# Designing a minibinder for a Clostridium thermobutyricum Nudix hydrolase domain-containing protein

Target: MFFQEVLGNTEIIREKINFRLAMRAVILNENKILLIKTNRGDFIFPGGGVKSGETYNEALKREVIEESGYIIDTVGENLGTIVERKIDEFDKESMFDMTSMYYLCDLSGEKTSQNLDDYEREQEFSPVWTTIDEALSKNEKIIEDEKDIMNPWVERETLALRKVKEYISQ

Starting binder: MNPLNQKVDIDFSKAKRLRRFKKDGEFYLLLIGEDGSAYLFNIMTPKIEEKLTKEEFEERLKKLKAQ

Here is the predicted structure of the unmutated complex.
Amino acid sequence: MFFQEVLGNTEIIREKINFRLAMRAVILNENKILLIKTNRGDFIFPGGGVKSGETYNEALKREVIEESGYIIDTVGENLGTIVERKIDEFDKESMFDMTSMYYLCDLSGEKTSQNLDDYEREQEFSPVWTTIDEALSKNEKIIEDEKDIMNPWVERETLALRKVKEYISQ
Amino acid sequence: MNPLNQKVDIDFSKAKRLRRFKKDGEFYLLLIGEDGSAYLFNIMTPKIEEKLTKEEFEERLKKLKAQ
């Protein structure tokens, strides 16, 4: 595992937790990475929550095909984890706690159409091959200029992009 | 066999309480759901290491808080 990061307020303890476990795919092809661009202009890794009864492999394959139409062939190395902890927006007696796990993945060469849910469709999730530097530049500008209105995942996904950049450069 | 082909038979959306901890280089969740189902879960393998009673969950949580 190349990175293990914690984001948010890790010093606050609550007895009640709203927990999520998410799988996220790192898909590299030469100098490009497959990301999802939202209608707010930020870039995210394709991925999402693990469903009860799924394997991690099944969750990664399902989320990537749903969000991008790309089909994963193999799931490889776990590059790292980001734990995100903060007081829950809707219940101040609860902690929001999400563990995101980032896996290197290879594509099969097959592609199909996206199958977005209502939220993803509203956000206009669009698969994009881009450079890590371009995605970082866009996300960092959003954090700098639009922090109070940006999507809630932008800081986490930007930290992940920085870690992937470090991984590639070693 | 690829360990990522192990089924995760936990509905994390129904977790009510949990404590994350590290042991021997591995990351674990001690968690209990709204229905009283409780687990010691290794998120890295992944693997349900133990299924716990509510009483066992409380005992384990108390020991972790004492560390």

Every structure and every effect on binding described here comes from computation, not experiment.

## Around the target's F19 and Y56

Q: Could you check whether D9K+L29G gives the target a stronger partner than the parent, meaning the best binder so far?

A: No, a much weaker one is predicted, with no reliable bound structure. In the parent, D9 only grazes the target's S52 and G53, while L29 rests on its F19. Glycine removes that hydrophobic side chain and may loosen the binder's strand, though the charge reversal could also contribute.

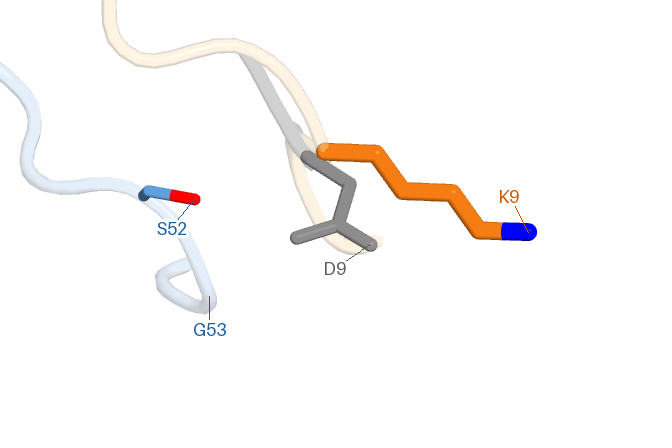
D9K near the target's S52 and G53, with the old side chain gray, the new one orange and target residues blue. These views use one predicted model apiece and draw its polar contacts as dashes; the discussion ignores those that don't recur across predictions.

Q: Is L4V+L18K+P46L an upgrade?

A: No, it is a large predicted downgrade, and its position on the target is uncertain. The parent's L4 lies against target Y56, V75 and Y103, its L18 against I17 and F19, and its P46 against Y56. Shortening the first, charging the second and enlarging the third could each disrupt hydrophobic packing.

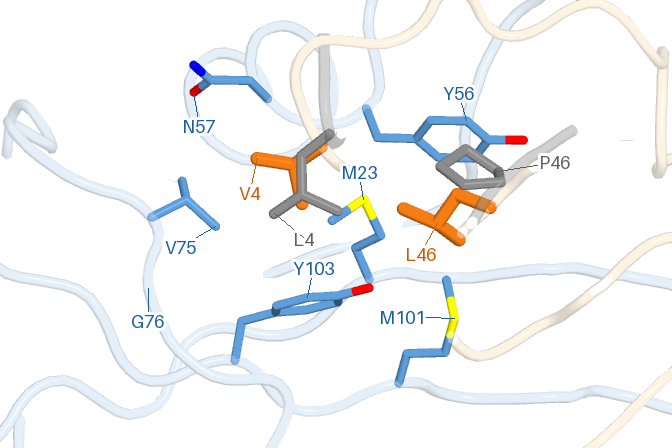
L4V and P46L among target residues including Y56, V75, M101 and Y103.

Q: Is V8R+F41W+L61N worth making?

A: Probably not; binding is predicted to fall sharply, and no dependable complex emerges. The parent's V8 sits on target Y56, and its backbone hydrogen-bonds with G53 and E54. Arginine may fit poorly there. Binder F41 and L61 have little or no target contact, so their mutations might act through the fold.

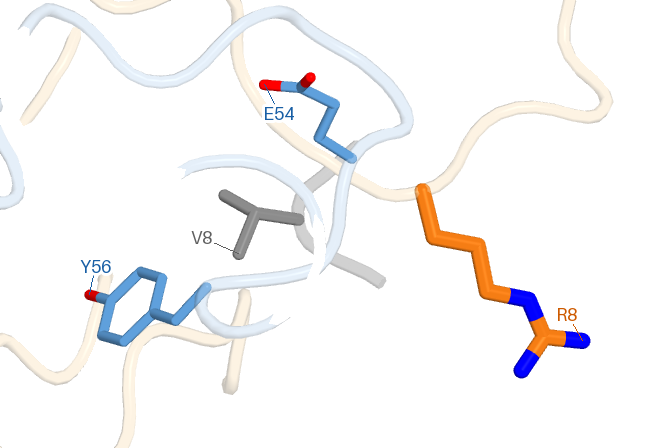
V8R near target E54 and Y56, with the mutant laid onto the parent's pose.

## The target's V50 to N57 stretch and its neighbors

Q: Does D11L+K22F reduce binding?

A: Yes, a reduction is predicted. Binder position 11 loses its faint contact with target S52, perhaps leaving leucine exposed to water. The new F22 packs against target Q4, which lysine only brushed, while binder F27 moves from Q4 to T81. The rings may trade contacts more than add them.

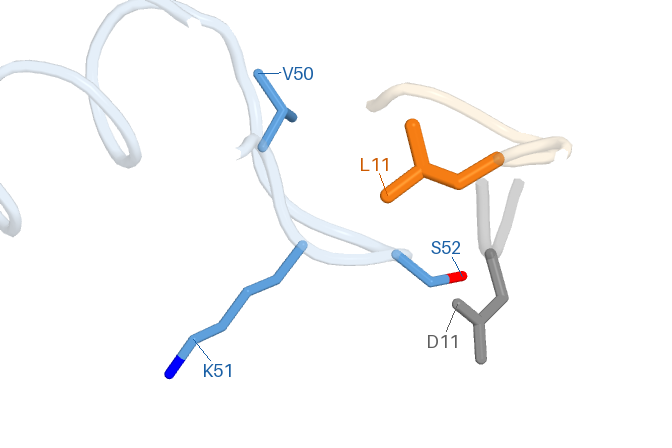
D11L beside target V50, K51 and S52.

Q: Would V8L+K16E give the target a stronger partner?

A: No, a weaker one is expected. L8 keeps the backbone hydrogen bonds but leans on target V50 instead of Y56, and E16 loses the backbone bond to target I17. The binder shifts, pulling its F12 off target L21 and its L18 off F19. New contacts from binder F41 and I43 apparently do not compensate.

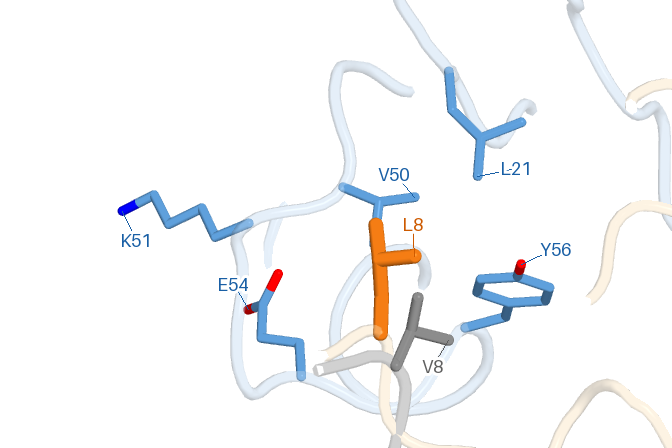
V8L with target L21, V50, K51, E54 and Y56.

Q: Is N5D an upgrade?

A: Yes, a predicted upgrade, and it becomes the parent. Aspartate keeps asparagine's shape and its hydrogen bond to target N57. Elsewhere, binder V8 gains target V50, F27 swaps Q4 for V83, and K16 releases I17. A charged acceptor may strengthen the bond to N57, although the contacts alone do not settle the cause.

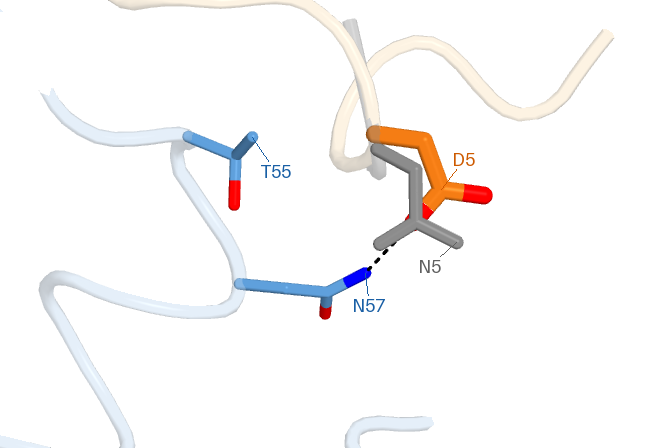
N5D beside target T55 and N57.

Q: Is it worth trying V8S+K65N?

A: Probably not; binding is predicted to fall. S8 retains the backbone bonds and target Y56 but gives up valine's packing against V50, K51 and S52. N65 loses lysine's salt bridge to target E15. Either the smaller, polar side chain or the missing charge could be responsible.

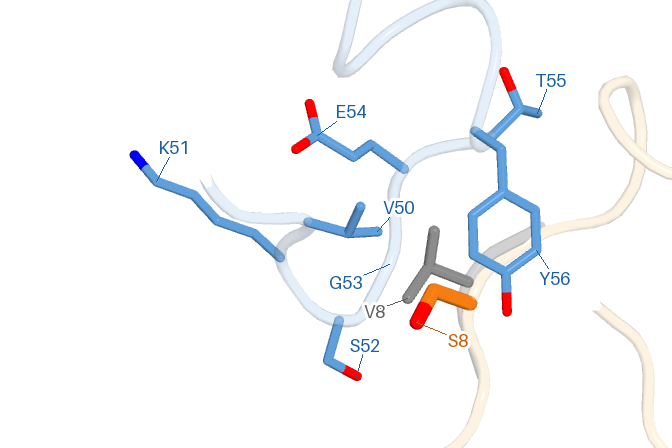
V8S along the target stretch from V50 to Y56.

## The target's Y56 and the strands nearby

Q: Does L18I+P46K reduce binding?

A: Yes, heavily, by prediction, and the mutant finds no convincing placement. The parent's P46 lies against target Y56, where a long, charged lysine is probably hard to accommodate. Isoleucine remains hydrophobic, but branching closer to the backbone could disturb the fit of binder position 18 on target I17 and F19.

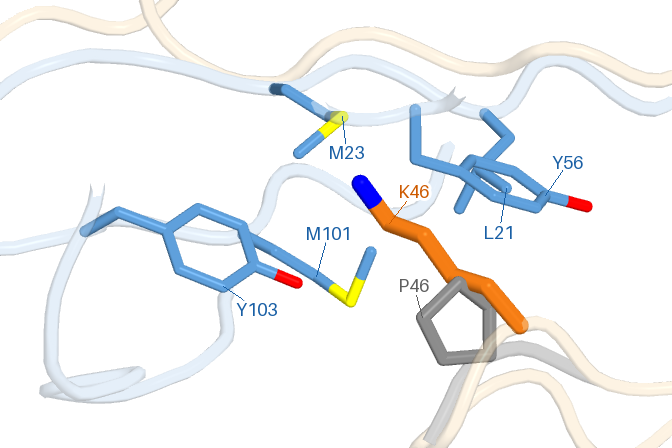
P46K near target L21, Y56, M101 and Y103, with the mutant laid onto the parent's pose.

Q: Can you check whether R19E+P46A makes a stronger partner?

A: Yes, a stronger one is predicted, and both mutations are carried forward. Binder R19 had no lasting target contact, whereas E19 forms a salt bridge with target R85. A46 still touches Y56, and its small size may let the binder settle differently. Binder K7 now reaches target E58 and the G53 backbone, while D5 releases N57. Neither mutation can be credited alone.

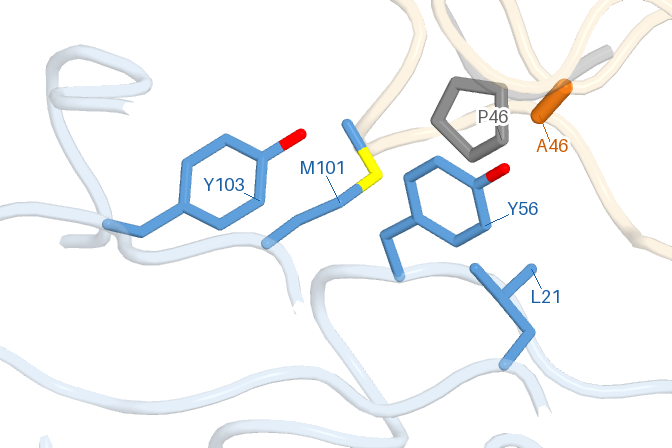
P46A with target L21, Y56, M101 and Y103.

## The target's Q4, V83 and R85

Q: Is G25N+F27I+L29V an upgrade?

A: No, a predicted downgrade. N25 loses glycine's backbone hydrogen bond to target Q4. I27 only skims target M1 and Q4, where phenylalanine covered Q4, T81 and V83. V29 still meets target F19, but binder L18 leaves that ring and the salt bridge to target R85 disappears. Together, these suggest a looser fit along the target's strands.

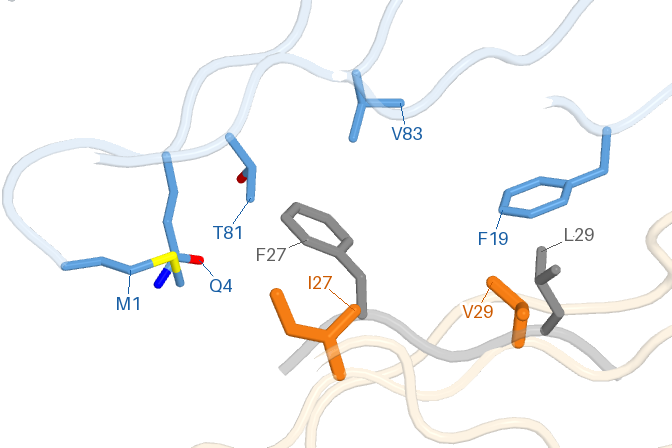
F27I and L29V with target M1, Q4, F19, T81 and V83.

Q: Would R20W in the binder be worthwhile?

A: Probably not; weaker binding is expected. Tryptophan keeps target V83, adds V6 and removes a positive charge close to R85, but it cannot form arginine's salt bridge with target D97. Binder K7 and G25 also lose polar contacts. As the only mutation, it suggests that charge pairing matters more here than added hydrophobic surface.

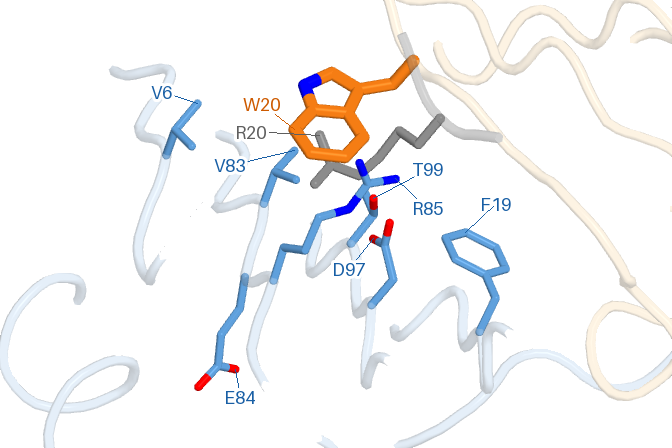
R20W among target residues including V6, V83, R85 and D97.

Q: Does P3D+E19D reduce binding?

A: Yes, a large reduction is predicted. Binder position 3 hardly meets target Y56 before or after. D19 keeps the negative charge but loses the salt bridge to target R85, plausibly because it is one carbon shorter. Binder K7 also lets go of target G53 and E58, so the damage may be spread across the interface.

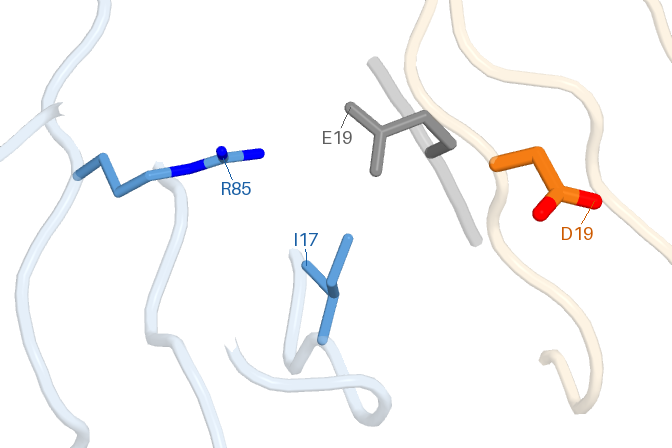
E19D near target I17 and R85.

## The target's G53 to E58 edge

Q: Does S13T+A46V offer the target a stronger partner?

A: No, a much weaker one is predicted. Binder position 13 stays clear of the target, V46 still packs on target Y56, and binder L4 and D5 even regain contacts. These contacts do not explain the drop. Crowding at position 46 is possible, since leucine and lysine there also appear in poor mutants, though always alongside other mutations.

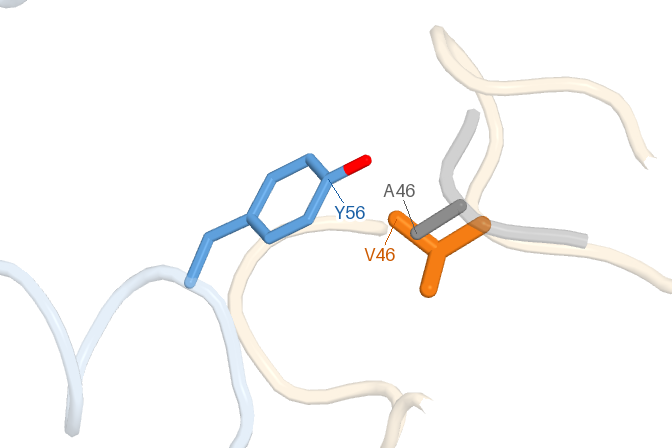
A46V against target Y56.

Q: Is K7H+E19I an upgrade?

A: No, it is modelled as a downgrade. H7 rests on target T55 but lacks lysine's salt bridge to E58 and hydrogen bond to the G53 backbone. I19 cannot pair with target R85. Two charge pairs go at once, and the modest new packing seems insufficient to replace them.

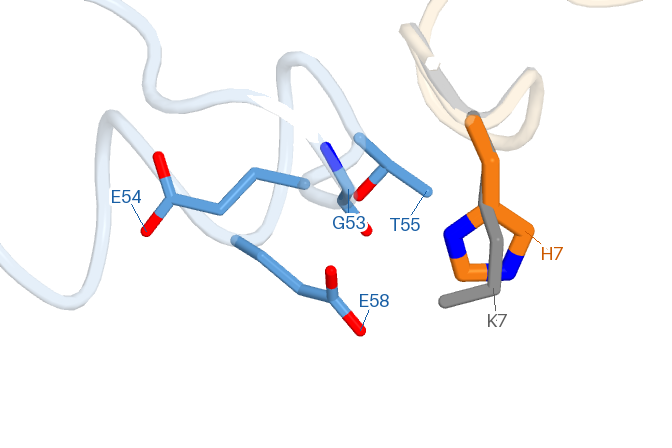
K7H with target G53, E54, T55 and E58.

## The target's I17, F19, T81 and V83

Q: Is L18P+F27L+S37N worth a try?

A: Probably, yes. A gain in binding is predicted, making this mutant the parent. P18 keeps leucine's contacts with target I17 and F19 and may stiffen its loop. L27 holds target T81 and V83 while releasing Q4, and position 37 stays out of contact. Binder R20 now packs on target F19 and is no longer close to R85. The salt bridge from binder E19 disappears, so it is evidently not essential. No single mutation can claim the gain.

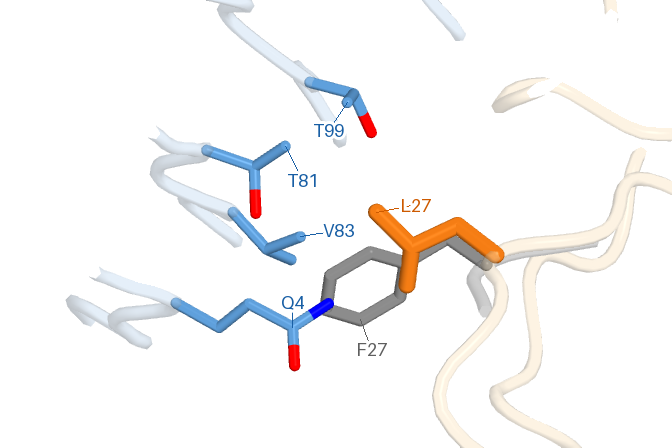
F27L with target Q4, T81, V83 and T99.

Q: Does D11K+F12K+P18T reduce binding?

A: Yes, a steep reduction is predicted, with no trustworthy bound arrangement. The parent's D11 scarcely reaches target S52, but its F12 covers F19 and L21, and its P18 covers I17 and F19. Lysine and threonine probably suit this hydrophobic patch poorly.

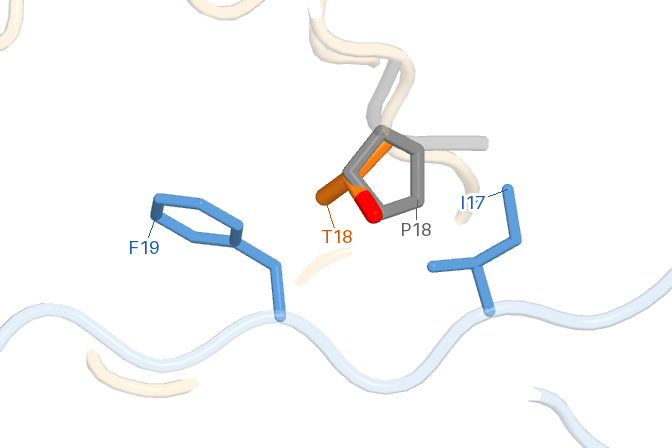
P18T near target I17 and F19, with the mutant laid onto the parent's pose.

## What the target wants

The best design carries N5D+L18P+R19E+F27L+S37N+P46A. It is predicted to bind far better than the starting binder, with a confidently modelled interface.

Final binder: MNPLDQKVDIDFSKAKRPERFKKDGELYLLLIGEDGNAYLFNIMTAKIEEKLTKEEFEERLKKLKAQ

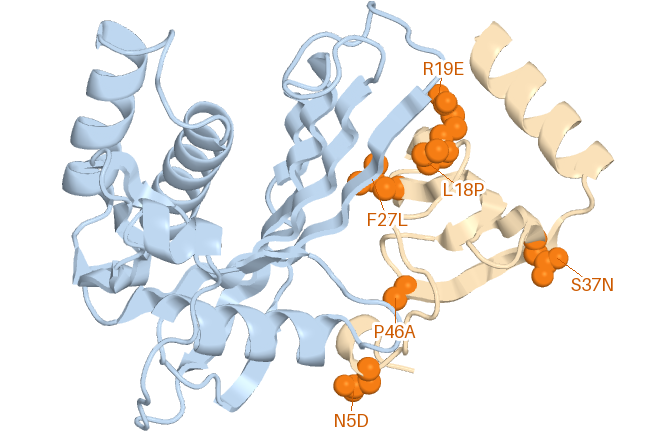
The final complex, with the target pale blue, the binder pale orange and side chains that differ from the start as orange spheres.

The predictions favor hydrophobic cover for the target's I17, F19 and L21, supplied by binder F12, P18 and L29. Binder L27 covers target T81 and V83, M44 meets M1, T81 and M101, and L4 meets V75 and Y103.

Around target Y56, they favor compact nonpolar side chains, namely valine at binder position 8 and alanine at 46. Backbone hydrogen bonds from binder L4, V8 and I43 secure the target's G53 to N57 stretch, while K22 and the G25 backbone bond to target Q4.

Among charged residues, the clearest preferences are arginine at binder position 20, paired with target D97, and aspartate at 5, although D5 has no steady contact in the final model. Binder K7 and E19 also appear worth keeping, with less certainty.

The predictions discourage tryptophan at binder position 20, charged or polar groups on the target's F19 patch, smaller residues at binder 29, replacing V8, and larger residues at 46. Apart from R20W, these warnings rest on mutations made in combination.